# Mutating a nanobody against a HigA antidote protein

The target was a HigA-family addiction module antidote protein from Hyphomicrobiales.

Target sequence: MTDIVFPIHPGEILREEYLEPLGMSAGALAKKLNVPRTRIERLVATQTPVTTDTALRLAKFFRTTPQFWMNMQASYDLKIEAEAKKDEIAAIRELAARSPPVHREGAVFDIE

Starting nanobody, numbered sequentially along its chain: EVQLVESGGGLVKPGGSLRLSCAASGFTFSDYWMAWFRQAPGKEREFVSAISRSGSTLYADSVKGRFTISRDNAKNSLYLQMNSLRAEDTAVYYCAAGKVSLTGSVKVSFDVWGQGTLVTVSS

Folding the sequences together gives this model.
Amino acid sequence: MTDIVFPIHPGEILREEYLEPLGMSAGALAKKLNVPRTRIERLVATQTPVTTDTALRLAKFFRTTPQFWMNMQASYDLKIEAEAKKDEIAAIRELAARSPPVHREGAVFDIE
Amino acid sequence: EVQLVESGGGLVKPGGSLRLSCAASGFTFSDYWMAWFRQAPGKEREFVSAISRSGSTLYADSVKGRFTISRDNAKNSLYLQMNSLRAEDTAVYYCAAGKVSLTGSVKVSFDVWGQGTLVTVSS
């Protein structure tokens, strides 16, 4: 058995793993959640992120945690942004190692 | 009997193309995510490409733009078109089937595997 963690958009999971098995449309879900139809339609089309408001409503209705939806969105956003900004991020220098009071750059060498 | 059977492997020169096929039986093919993995000699098995139940595709960075995954639910078949092949693509290629696991992190658990088909890219 091999488990692969993919950065999957929450809208794809909502559509494929929740709505489709239940035979529920995006519009029907929107009605159950008391939100505009277009909010759910855009989410399942992966055009918009899951917001905290939507995550709270989904968590209540589907009996998940809000963190389930929010963490999935964060993982997806990180994947997309890391790829888009690969060169920008690579150009940032790492913070220099903290020099303890007793050593010079890169070493705790007063104990050598 | 649940079965995945790969075919289409062989010897090909660098820059060449191959098309792998995977025939599925004994389960409802359209209910599963499908994937290709590969294992080169002395290396761990690595992810190549996956396709969701609805046809959304994923690719490892090393194969993007060169490989194309597809599925035909009517024929219970999964395909991998491999173009612009390189020596480092040499491996045994495995077909796998899995379902989304929603416990903890969202992930796909691949628990049905073929026996593999060898692809050798050599001058």

Every structure and binding outcome here was computed, and none was measured in an assay.

## Candidate 1

The binder received lysine in place of Asp31 in CDR1 and glutamate in place of Ser105 in CDR3. Neither original residue had a steady contact with the target. With both installed, the nanobody was predicted to be a far better binder, and it became the baseline.

Glu105 lay against target Val5, while Lys31 found no lasting partner. Binder Val100 reached target Ile13, but CDR2 lost hydrogen bonds to target Glu12 and Glu16. These contacts did not explain so large a gain, and neither mutation could be credited alone.

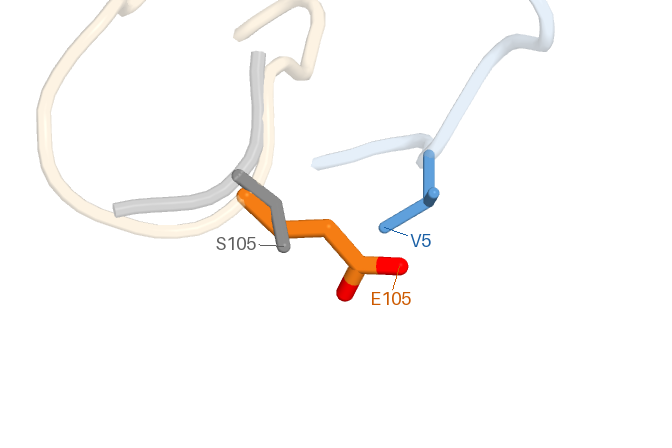
Glutamate (orange) in place of binder Ser105 (gray), with target Val5 (blue). These views use one predicted model apiece and draw its polar contacts as dashes; the text goes by what most predictions agree on, which may be fewer bonds.

## Candidate 2

Glycine went in place of binder Glu105, which had rested on target Val5. The predicted effect on binding was favorable, and this became the baseline, with Lys31 retained.

Gly105 made no steady contact, but binder Ser56 now met target Phe6 and regained its hydrogen bond to Glu12, and the binder's Thr57 backbone bonded to target Lys79. Glycine's flexibility may have let the nanobody settle differently; the glutamate was evidently dispensable.

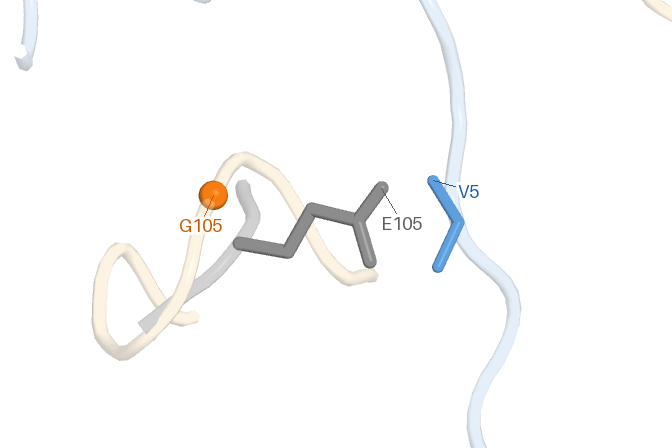
Glycine in place of binder Glu105, with target Val5.

## Candidate 3

This binder carried alanine in place of Ser56 in CDR2 and isoleucine in place of Leu102 in CDR3. The serine had engaged target Phe6 and Glu12, and the leucine target Ile13, Tyr18 and Phe68. The computed change in binding was a large decrease, so the baseline stood.

Ala56 only grazed Phe6 and had no hydroxyl for Glu12, while Ile102 lost Tyr18. Either loss could have been responsible.

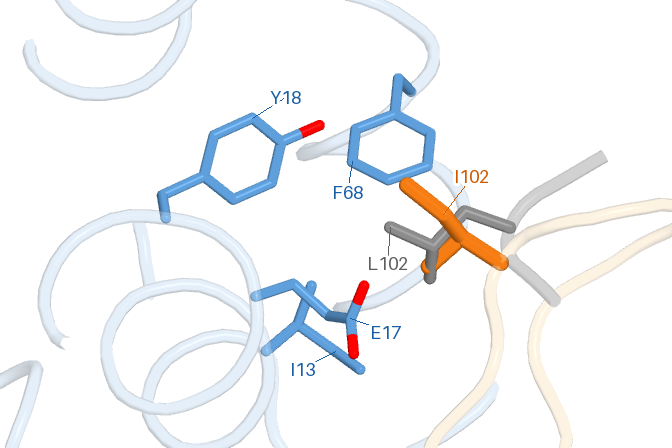
Isoleucine in place of binder Leu102, with target Ile13, Tyr18 and Phe68.

## Candidate 4

Tyrosine went in place of Leu58 in CDR2, and threonine in place of Lys107 in CDR3. The leucine had covered target Phe6 and Pro7, and the lysine target Val5. According to the structural model, binding was essentially unaffected, and neither mutation was kept.

Tyr58 held the same partners, whereas Thr107 merely brushed target Ile4 and Val5. New hydrophobic contacts elsewhere may have offset binder Ser56 letting go of target Phe6 and Glu12.

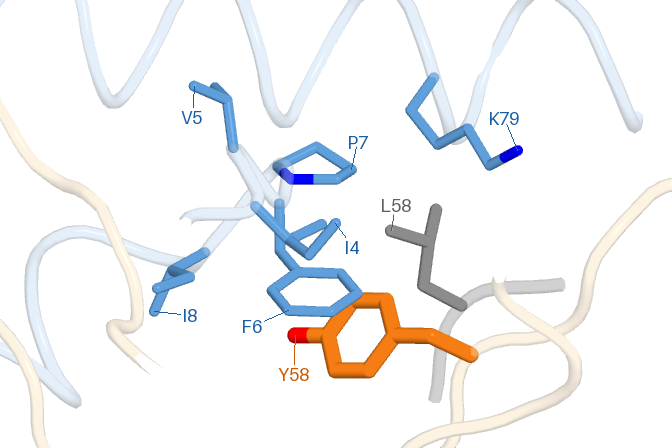
Tyrosine in place of binder Leu58, with target Phe6 and Pro7.

## Candidate 5

Histidine went in place of Val106 in CDR3. The valine had nestled among target Ile8, Ile13 and Met72, its backbone hydrogen-bonded to that of Phe6. Predicted engagement of the target waned sharply, and the valine stayed.

His106 kept the backbone bond but lay against target Val5, leaving the hydrophobic cluster. A larger, polar ring probably fitted that site poorly.

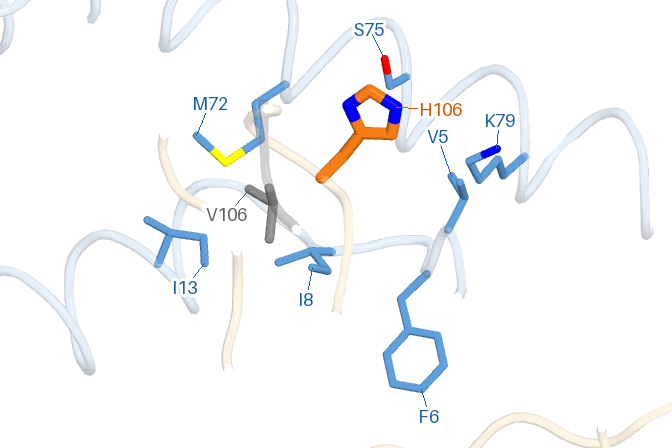
Histidine in place of binder Val106, with target Val5, Phe6, Ile8, Ile13 and Met72.

## Candidate 6

The mutation was threonine in place of binder Ser56, which had touched target Phe6 and hydrogen-bonded to Glu12. With threonine installed, the nanobody was expected to be an inferior binder, and it was set aside.

Thr56 preserved both interactions, so the contacts offered no explanation. Its extra methyl group may have been awkward to accommodate.

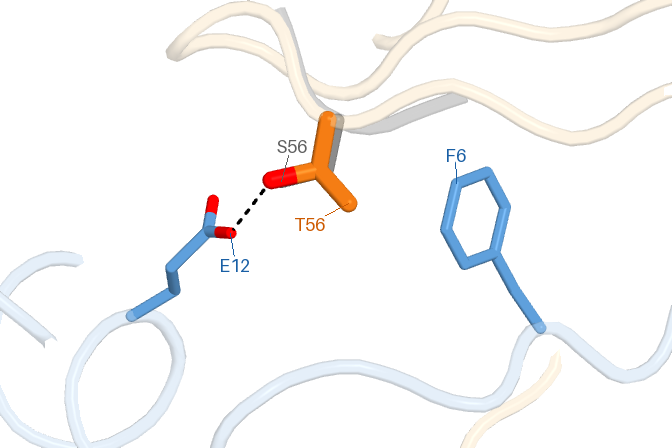
Threonine in place of binder Ser56, with target Phe6 and Glu12.

## Candidate 7

Arginine went in place of Trp33 in CDR1, and proline in place of Ser109 in CDR3. The tryptophan had lain against target Phe6 and Ile8, and the serine had hydrogen-bonded to target Asp3. For binding, the pair was computed to be strongly unfavorable, and it was dropped.

Arg33 traded hydrophobic packing for salt bridges to target Glu12 and Glu16, while binder Ser52 and Ser54 lost their bonds to Glu12. Pro109 had no stable contact and might also have strained the stretch of CDR3 paired with the target's N-terminal strand.

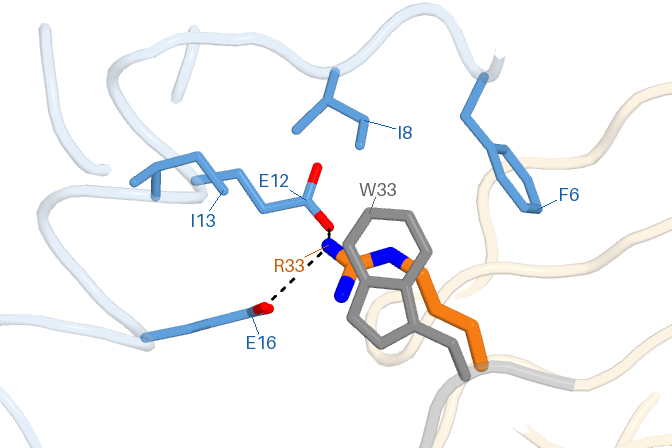
Arginine in place of binder Trp33, with target Phe6, Ile8, Glu12 and Glu16.

## Candidate 8

Here the binder combined arginine in place of Trp33 with threonine in place of Ser56. Both original residues had touched target Phe6, the tryptophan also meeting Ile8 and the serine Glu12. The predicted change in binding was a decrease, leaving the baseline as it was.

Arg33 formed salt bridges to target Glu16 and Glu17, and Thr56 made only glancing contacts. Threonine alone had done comparably, so the arginine's own cost was unclear. The milder decline than in candidate 7 hinted that proline had contributed there.

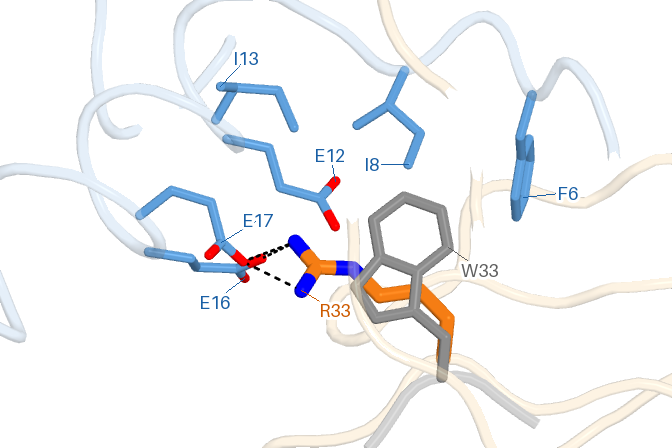
Arginine in place of binder Trp33, with target Phe6, Ile8, Glu16 and Glu17.

## Candidate 9

Leucine went in place of binder Ser56, the neighbor of target Phe6 and Glu12. In the structural model, this greatly decreased binding, and the serine was retained.

Leu56 packed against target Phe6 and Tyr76 but could not hydrogen-bond to Glu12, and binder Val106 lost target Ile13. Added hydrophobic surface apparently could not substitute for a small, polar side chain here.

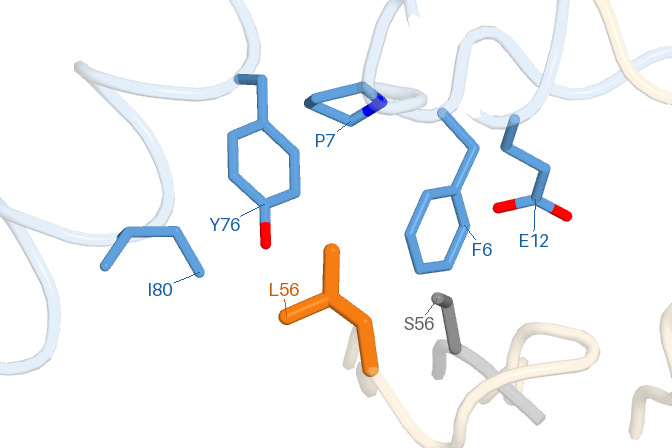
Leucine in place of binder Ser56, with target Phe6, Glu12 and Tyr76.

## Candidate 10

CDR2 received tryptophan in place of Ser52, which had hydrogen-bonded to target Glu12. Modelled engagement of the target fell steeply, and the baseline held.

Trp52 still bonded to Glu12 and pressed against both it and target Glu16. However, binder Ser56 lost target Phe6, and binder Thr57 lost target Lys79, suggesting that the bulky indole displaced the rest of the loop.

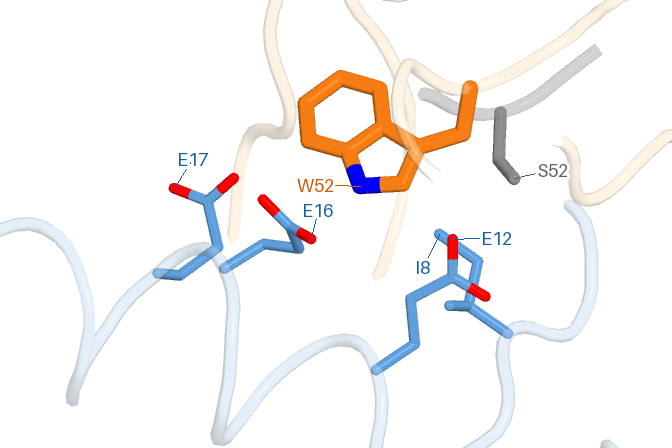
Tryptophan in place of binder Ser52, with target Glu12 and Glu16.

## Candidate 11

Lysine went in place of Thr57 in CDR2, and aspartate in place of Phe110 in CDR3. The threonine's backbone had bonded to target Lys79; the phenylalanine had covered target Ile4 and paired backbones with Thr2. With both installed, the nanobody was predicted to be a far poorer binder and was discarded.

The binder shifted on the target, and Lys57 had no steady partner. Asp110 bonded to the Thr2 backbone but left Ile4 for target Met1 and Asp3. Repulsion from Asp3 and lost aromatic packing were plausible causes, though the lysine could have contributed.

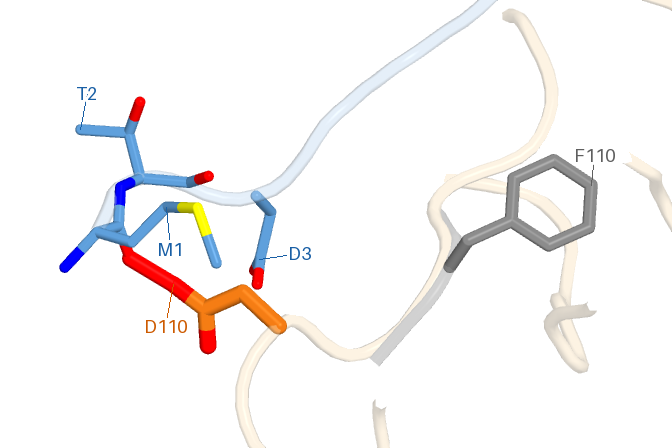
Aspartate in place of binder Phe110, with the old binder laid onto the new pose and target Met1, Thr2 and Asp3 drawn.

## Candidate 12

This binder had leucine in place of Ser56 and threonine in place of Val106. The serine had contacted target Phe6 and Glu12, and the valine target Ile8, Ile13, Met72 and the Phe6 backbone. The predicted effect on binding was very unfavorable, and neither was carried forward.

Leu56 only skimmed target Pro7, and Thr106 retained just Ile8. A hydroxyl may have suited that hydrophobic site poorly, but leucine alone had already caused a large decline.

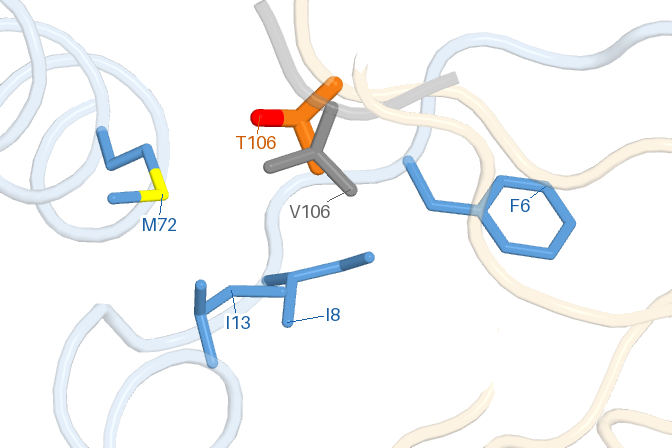
Threonine in place of binder Val106, with target Phe6, Ile8, Ile13 and Met72.

## Candidate 13

Asparagine went in place of Ser54, another CDR2 serine hydrogen-bonded to target Glu12. Computed binding showed a decrease, so the baseline remained.

Asn54 touched Glu12 without bonding to it. The longer amide probably could not reproduce the geometry of the serine hydroxyl.

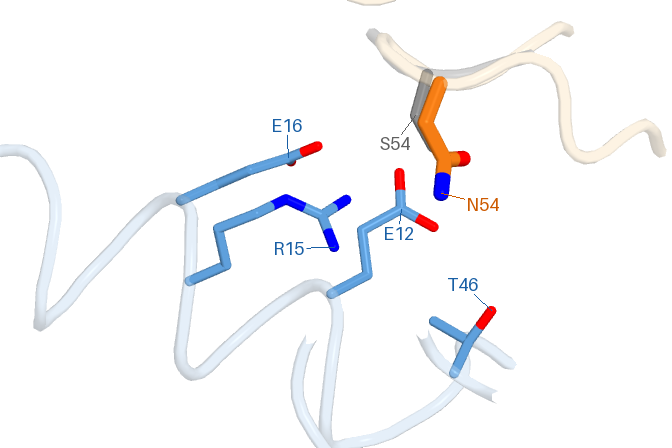
Asparagine in place of binder Ser54, with target Glu12, Arg15 and Glu16.

## Candidate 14

CDR3 received arginine in place of Ser101 and threonine in place of Lys107. The serine had lacked a steady contact, and the lysine had leaned on target Val5. According to the structural model, the pair increased binding, and both joined the baseline.

Arg101 made no persistent contact, Thr107 settled against target Asp3, and binder Leu102 added target Glu17. Arginine might have offered longer-range attraction to the target's acidic helix. Thr107 had also appeared in candidate 4, with no net gain, but neither mutation was tested alone.

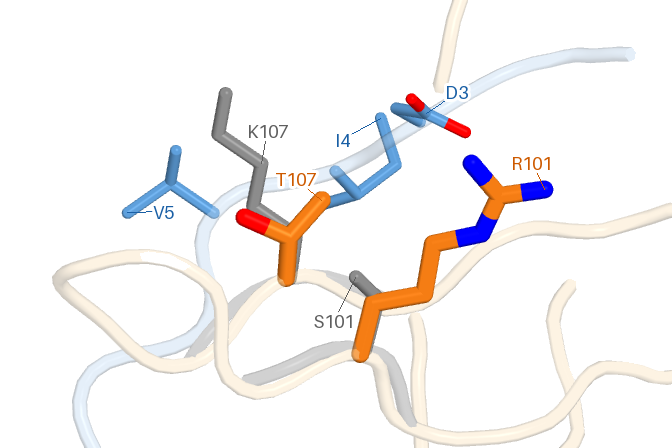
Threonine in place of binder Lys107 and arginine in place of binder Ser101, with target Asp3, Ile4 and Val5.

## Candidate 15

Tyrosine went in place of Ile51 in CDR2, and histidine in place of Ser109 in CDR3. The isoleucine had scarcely reached target Phe6, while the serine had bonded to target Asp3. Predicted engagement weakened greatly, and the pair was not kept.

Tyr51 had no regular target contact, whereas His109 both bonded to and packed against Asp3. Binder Ser52 lost target Glu12, and binder Leu102 lost target Ile13 and Glu17, so the harm from either mutation may have been indirect.

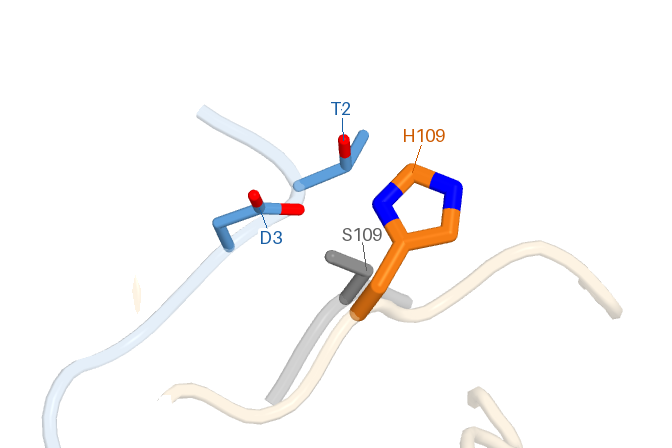
Histidine in place of binder Ser109, with target Thr2 and Asp3.

## Candidate 16

CDR2 carried lysine in place of Ser54 and methionine in place of Leu58. The serine had bonded to target Glu12, and the leucine had covered target Phe6 and Pro7. With these installed, the nanobody was expected to be a much weaker binder, and the baseline stood.

Lys54 formed a salt bridge to target Glu16 but sat against the like-charged Arg15. Met58 lost Pro7, and binder Ser56 released both its partners. New salt bridges apparently did not repay these disturbances, although the mutations' shares could not be separated.

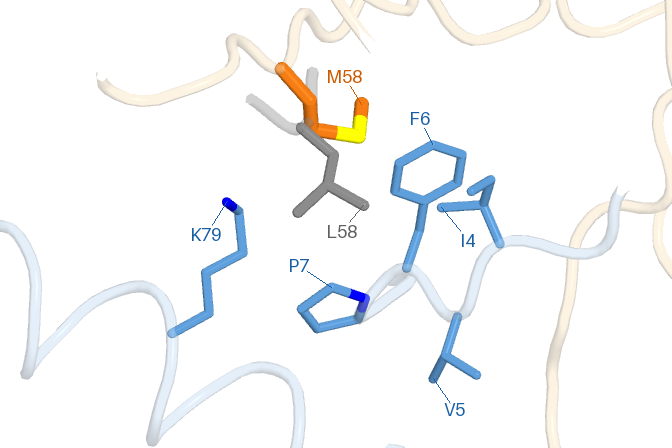
Methionine in place of binder Leu58, with target Phe6 and Pro7.

## What the target wanted from a binder

The best design was candidate 14, predicted to bind far better than the start, with a confidently modelled interface. It carried lysine in place of Asp31, arginine in place of Ser101, glycine in place of Ser105 and threonine in place of Lys107.

Final sequence: EVQLVESGGGLVKPGGSLRLSCAASGFTFSKYWMAWFRQAPGKEREFVSAISRSGSTLYADSVKGRFTISRDNAKNSLYLQMNSLRAEDTAVYYCAAGKVRLTGGVTVSFDVWGQGTLVTVSS

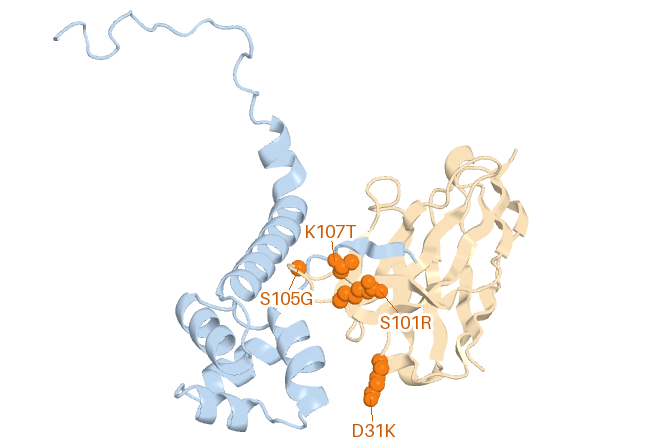
The final complex, with the target pale blue, the binder pale orange and side chains that differ from the start as orange spheres.

The predictions favored a CDR3 running along the target's N-terminal segment, with binder Val106, Val108 and Phe110 bonded backbone to backbone with target Phe6, Ile4 and Thr2. Hydrophobic side chains surrounded this pairing: compact Val106 against target Ile8, Ile13 and Met72, aromatic Phe110 on Ile4, binder Trp33 and Leu58 around Phe6, and binder Leu102 against target Ile13, Tyr18 and Phe68. Of these, only Val106 was mutated alone.

In CDR2, the predictions favored serines at 52, 54 and 56, all hydrogen-bonded to target Glu12. Every replacement tried there lowered predicted binding, even threonine at 56.

The gains came from peripheral binder positions with little direct contact. The predictions therefore favored exploring those edges while avoiding bulk among the CDR2 serines, a large polar residue at 106 and, less certainly, like charges beside target Asp3 or Arg15, or salt bridges bought at the expense of existing packing and hydrogen bonds.